Q: A phenylalanine on a loop near the target's N-terminus meets a cluster of aromatic rings from a 78-residue minibinder. The target is an archaeal molybdopterin synthase sulfur carrier subunit.

Target sequence: MAEVFAWKIHLRFFGPAQDQAGVKETVMAVVEGTTVGDVIERLQLDNWMGDRLKTAIDGRIVNKDELLYDGAELAFLPPVSGG

Starting binder: QKEKKKKLKKIKKKIKKEFIEYYKEAKKKGIIKNKILIVDDFLAEKFSKELEIFQYYFDKDDFKELVKELDEIAKKLQ

A model of the two together, with the target as the first chain:
Amino acid sequence: MAEVFAWKIHLRFFGPAQDQAGVKETVMAVVEGTTVGDVIERLQLDNWMGDRLKTAIDGRIVNKDELLYDGAELAFLPPVSGG
Amino acid sequence: QKEKKKKLKKIKKKIKKEFIEYYKEAKKKGIIKNKILIVDDFLAEKFSKELEIFQYYFDKDDFKELVKELDEIAKKLQ
Repeated sequence: MAEVFAWKIHLRFFGPAQDQAGVKETVMAVVEGTTVGDVIERLQLDNWMGDRLKTAIDGRIVNKDELLYDGAELAFLPPVSGG
Repeated sequence: QKEKKKKLKKIKKKIKKEFIEYYKEAKKKGIIKNKILIVDDFLAEKFSKELEIFQYYFDKDDFKELVKELDEIAKKLQ
């Protein structure tokens, strides 16, 4: 089966990330080999919260090195107050 | 191969023209404040609607180049 060179992923923004992104959710076409960190950079969120920015793919907390895949739901989670 | 590449150039030219109109409309509506994804939002919609065209005519590098070209257009229209 021929592999497509790019995938459609779903972005969801929770809490303050909604204000930063300007949307609650959207879609993005990313090429194969794109990481969570690449998406953060594309969205210009890499300077917003620094290391406090939490992300999940399909409900699983992931770090910036995690690869995306076709149909992935990448969530930008609200910060946890107090701890 | 030659004919495929020639068609690719035509397809990219059409996509760029459509993006210009998309950008101008977004600017009128004030959506440019949320400029993080203007190119990506446009391309995700286009990619979905014309998946077969992208799968046949584009490779990974062609798609990345298109993104960069649309980014430059957005900068000029800003």

How do the two fit together?

A: The structures and binding effects are all computed, not measured, and may be mistaken. That residue is target Phe5, and the rings belong to binder Phe47, Phe54, Phe58 and Phe63. The binder's second helix lies against the target strand running from Thr26 to Ala29, while its fourth helix reaches target Val31 and Glu32. Binder Asp40 and Asp71 form salt bridges with Arg42, on a target helix.

Q: Call the best design so far the parent, and make each candidate from it. What does p.Ser48Ala do?

A: It is predicted to impair binding severely. Ser48, in the binder's second helix, hydrogen-bonds to target Lys8, and with alanine there is no reliable bound arrangement. The edit removes only a hydroxyl, which suggests that this hydrogen bond matters.

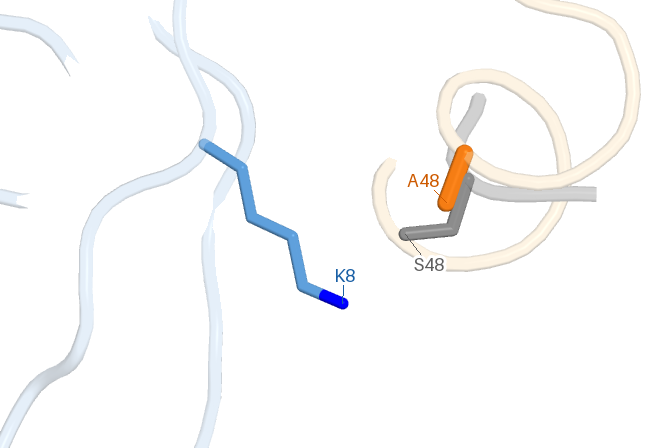
The p.Ser48Ala edit beside target Lys8, with the old side chain in gray, the new one in orange and target residues in blue. In every panel, a dashed line is a polar contact in that particular model; some don't hold up in repeat predictions, and the text doesn't count them.

Q: How does p.Gln78Asn fare?

A: It scores about level with the parent and is not kept. Neither amide makes lasting contact with the target from the binder's C-terminal end, so shortening the side chain probably has little to disturb.

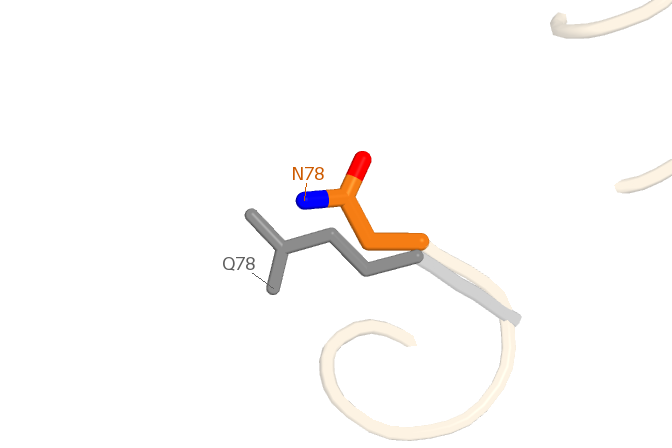
The p.Gln78Asn edit, with no target residue near enough to draw.

Q: And p.Asp59Met?

A: Predicted binding is essentially unchanged, so the parent stays. Aspartate and methionine both just graze target Phe5 from this binder loop. Elsewhere, binder Leu37 picks up target Val23, to no evident benefit.

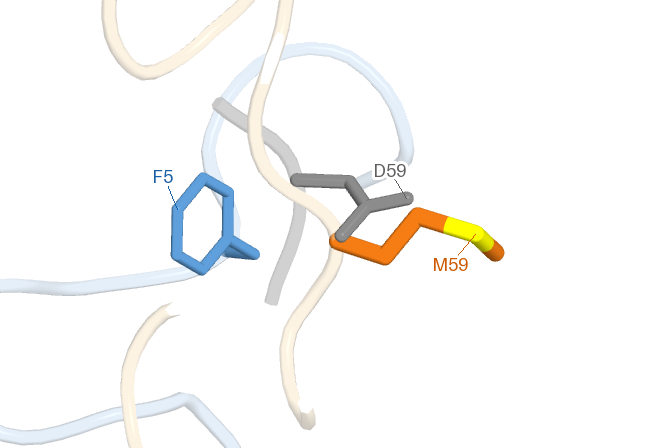
The p.Asp59Met edit with target Phe5.

Q: What about p.Asp71Gln?

A: This candidate scores far below the parent. Asp71, in the binder's fourth helix, pairs with target Arg42, whereas the glutamine version cannot be placed with confidence. A neutral amide can hydrogen-bond but cannot form a salt bridge, making the lost charge a likely cause.

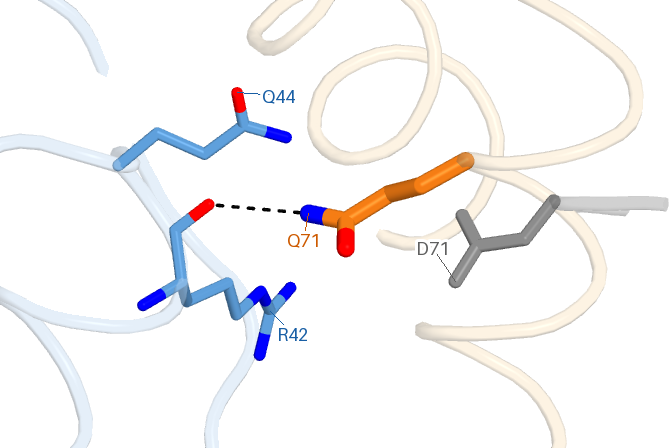
The p.Asp71Gln edit with target Arg42 and Gln44.

Q: What happens with p.Gln55Leu?

A: The edit is predicted to impair binding. Gln55, in the binder's third helix, rests against target Val4. Leucine might seem a natural partner for valine, yet the modelled complex becomes uncertain, and the contacts do not say why.

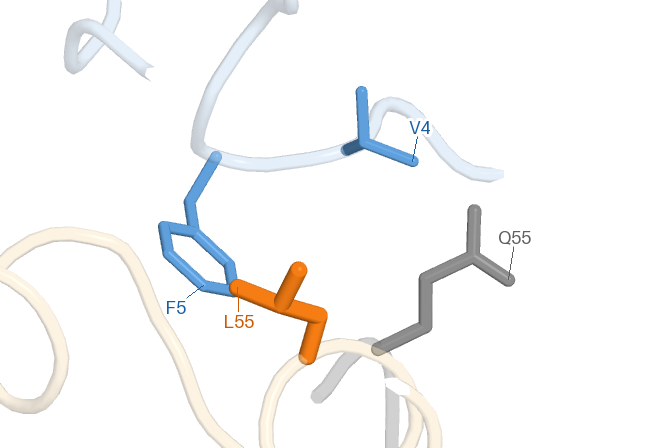
The p.Gln55Leu edit, overlaid on the parent's pose, with target Val4 and Phe5.

Q: Where does p.Phe54Tyr land?

A: It scores below the parent. Binder Phe54, also in the third helix, leans on target Phe5, and with tyrosine no dependable pose emerges. The added hydroxyl may be hard to accommodate among nonpolar rings.

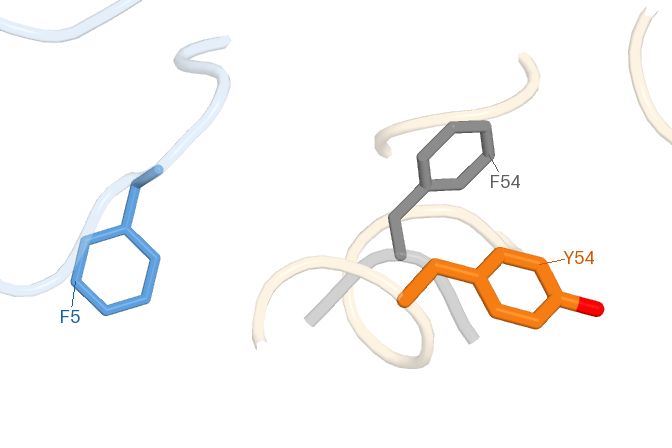
The p.Phe54Tyr edit with target Phe5.

Q: What is the prediction for p.Leu37Met?

A: There is no appreciable change, and leucine stays. From the binder's second helix, Leu37 touches target Thr26 and Leu43. Methionine keeps Thr26 and trades Leu43 for Phe13 and Ala21, while binder Lys60 gains a salt bridge to target Glu32. This patch seems to accept either hydrophobic shape.

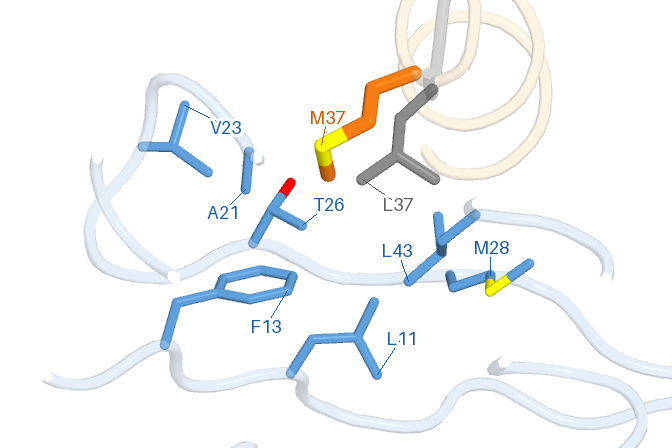
The p.Leu37Met edit among target residues including Phe13, Ala21, Thr26 and Leu43.

Q: And p.Ala44Met?

A: It is predicted to impair binding greatly. Binder Ala44, in the second helix, sits against Val27 and Met28 of the target strand, and the methionine candidate has no convincing fit. Where a helix passes this close to a strand, there is probably too little room for a long side chain.

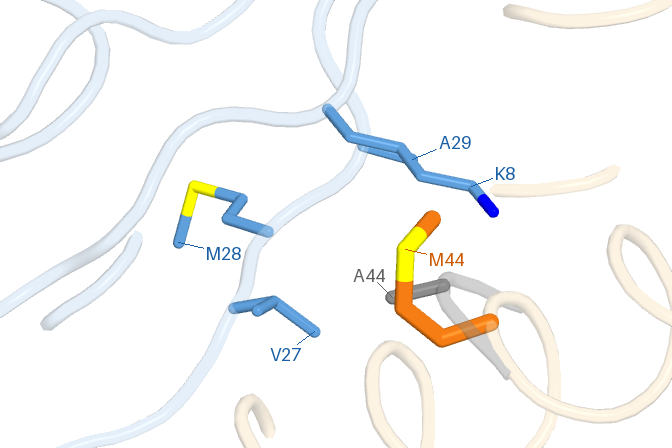
The p.Ala44Met edit with target Lys8, Val27, Met28 and Ala29.

Q: What does p.Asp41Lys do?

A: It is predicted to improve binding, and this candidate becomes the parent. Asp41, in the binder's second helix, hydrogen-bonds to target Thr26, while lysine only brushes Thr26 and Val27. However, binder Lys33 now meets target Gly22, and binder Leu37 meets target Ala21. The gain may come from this neighbouring stretch settling differently, since the lysine itself touches so little.

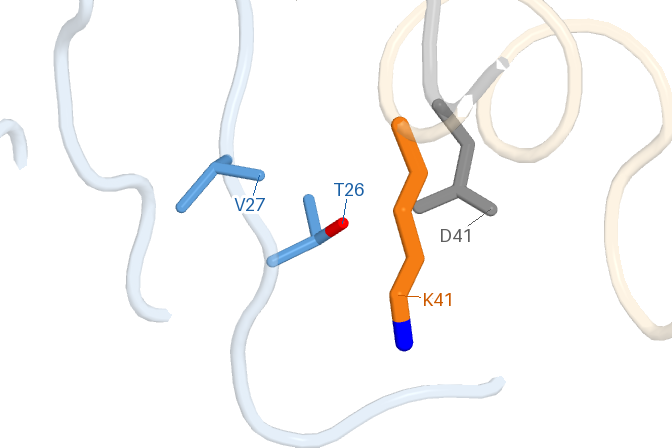
The p.Asp41Lys edit with target Thr26 and Val27.

Q: How about p.Phe63Tyr?

A: The candidate scores below the new parent. Phe63, in the binder's fourth helix, nestles against target Phe5, Ala29 and Val31. Tyrosine keeps Val31 and hydrogen-bonds to the backbone of Ala29, but loses Phe5. The new bond apparently does not repay the lost nonpolar packing.

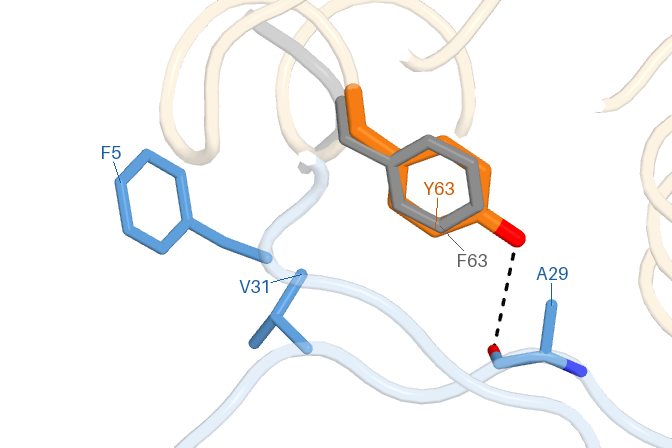
The p.Phe63Tyr edit with target Phe5, Ala29 and Val31.

Q: What comes of p.Lys60Trp?

A: Binding is predicted to be badly impaired. Binder Lys60, in the fourth helix, lies along target Val31 and Glu32 and hydrogen-bonds to the Glu32 backbone. With tryptophan, the binder's placement is uncertain. A bulky, rigid ring presumably cannot copy a slender chain with a charged tip.

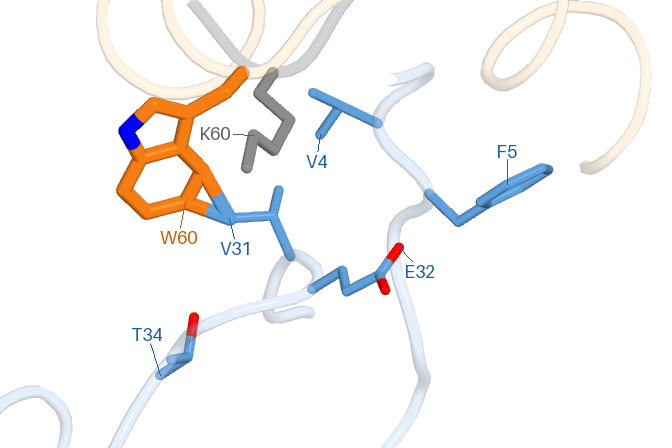
The p.Lys60Trp edit with target Val4, Phe5, Val31, Glu32 and Thr34.

Q: And p.Asp59Val?

A: It scores far below the parent. Binder Asp59 hardly reaches target Phe5, yet valine leaves no trustworthy pose, so contacts do not explain the drop. Since methionine is tolerated here in the earlier parent, valine's branching next to the backbone may strain the loop.

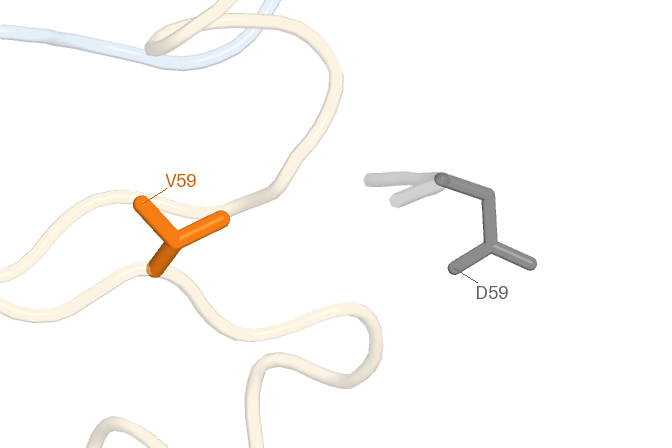
The p.Asp59Val edit, overlaid on the parent's pose, with no target residue near enough to draw.

Q: How does p.Ala44Val compare with the parent?

A: It scores below it. Alanine and valine both contact target Lys8, Val27, Met28 and Ala29, so the extra bulk finds no new partner. Crowding would fit both this result and the larger penalty for methionine.

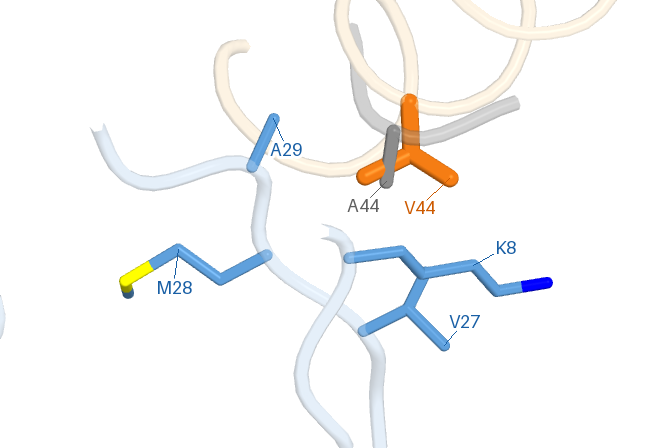
The p.Ala44Val edit with target Lys8, Val27, Met28 and Ala29.

Q: What about p.Gln55Asp?

A: This edit is predicted to impair binding sharply. In the current parent, binder Gln55 only skims target Ala2, Val4 and Phe5, and with aspartate the complex is poorly defined. A charge may be unwelcome beside those nonpolar residues, but leucine also loses here, so polarity alone cannot explain the preference for glutamine.

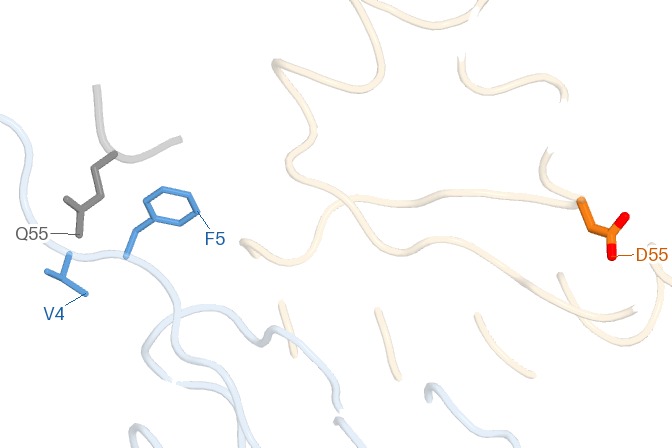
The p.Gln55Asp edit, overlaid on the parent's pose, with target Val4 and Phe5.

Q: What is the effect of p.Phe58Arg?

A: The candidate scores below the parent. Phe58, in a binder loop, presses on target Phe5, whereas arginine makes only glancing contact with target Val4. Binder Phe47 and Phe63 also lose Phe5, and binder Lys64 loses target Val31. The ring at position 58 seems to help hold the surrounding cluster in place.

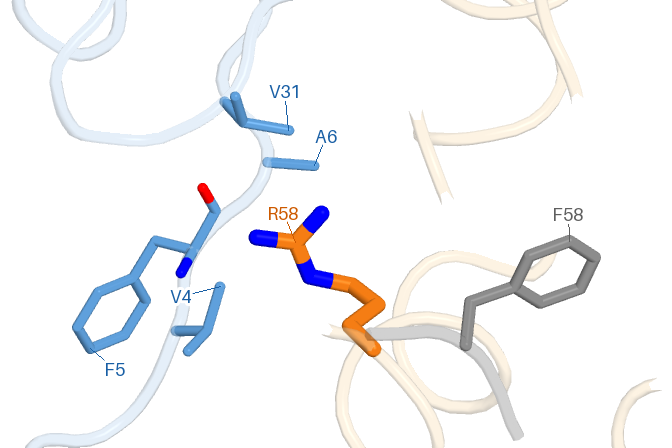
The p.Phe58Arg edit with target Val4, Phe5, Ala6 and Val31.

Q: And p.Phe47Leu?

A: It scores above the parent and replaces it. Phe47, in the binder's second helix, contacts target Phe5 and Ala6, while leucine contacts Ala6 and Trp7. Binder Ile32 also gains target Val23 as binder Lys33 leaves target Gly22. A smaller hydrophobic side chain may suit this strand better, though the shifts elsewhere could contribute.

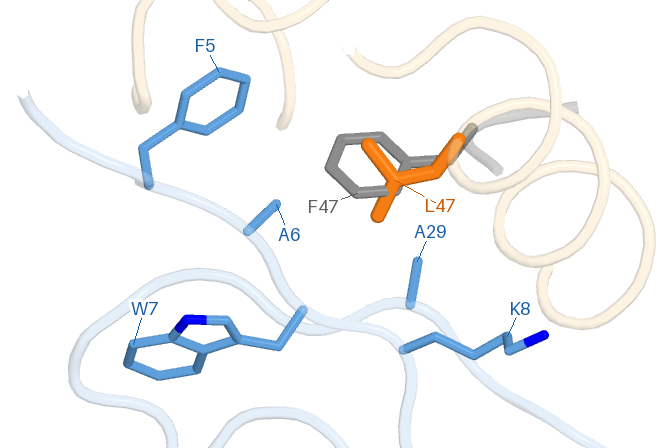
The p.Phe47Leu edit with target Phe5, Ala6, Trp7, Lys8 and Ala29.

Q: How does p.Lys35Pro fare?

A: It is predicted to improve binding and is carried forward. Neither residue holds a contact with the target, and binder Ile36 loses its contact with target Gln44, so the interface offers no clear explanation. Position 35 lies early in the binder's second helix, where proline's restricted backbone might steady the helix start.

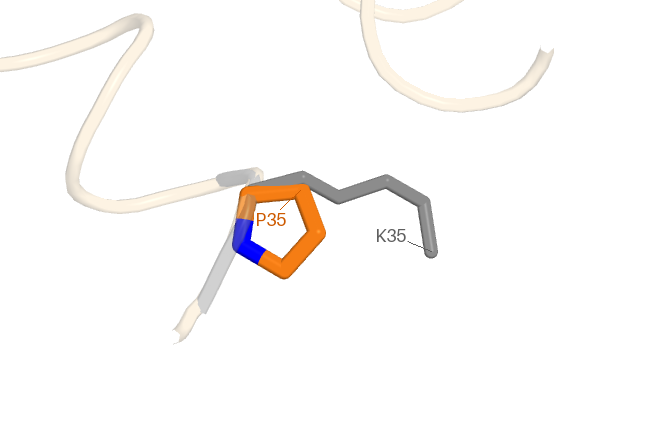
The p.Lys35Pro edit, with no target residue near enough to draw.

Q: Which design comes out best overall?

A: The one carrying p.Lys35Pro/p.Asp41Lys/p.Phe47Leu, which scores far above the starting binder and has a confidently predicted interface.

Its sequence is: QKEKKKKLKKIKKKIKKEFIEYYKEAKKKGIIKNPILIVDKFLAEKLSKELEIFQYYFDKDDFKELVKELDEIAKKLQ

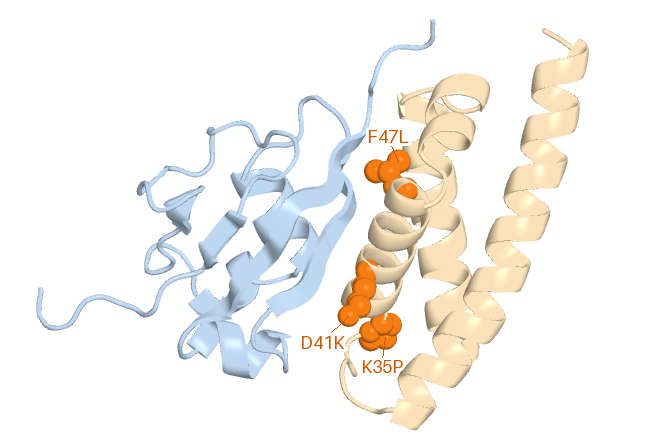
The whole final complex, with the target in pale blue, the binder in pale orange and the side chains from p.Lys35Pro/p.Asp41Lys/p.Phe47Leu as orange spheres.

Q: So what does this target want from a binder?

A: The predictions favor a nonpolar centre with specific polar partners around it. Near target Phe5, they prefer phenylalanine at binder positions 54, 58 and 63, although Phe54 is not among the final design's main contacts. Against the target strands, they favor leucine at binder position 47 and a small alanine at 44.

The polar partners to keep are the hydroxyl of binder Ser48 for target Lys8, binder Lys60 for the backbone of target Glu32, and the negative charge of binder Asp71 for target Arg42. Binder Asp40 shares that arginine, though no edit tests it. Lys41 and Pro35 in the binder are favored despite little or no direct contact.

On the binder, the predictions argue against extra bulk at 44, tyrosine at 54 or 63, arginine at 58, tryptophan at 60, valine at 59, and leucine or aspartate in place of Gln55. Positions 55 and 59 suggest that a residue with little target contact is not necessarily free to change.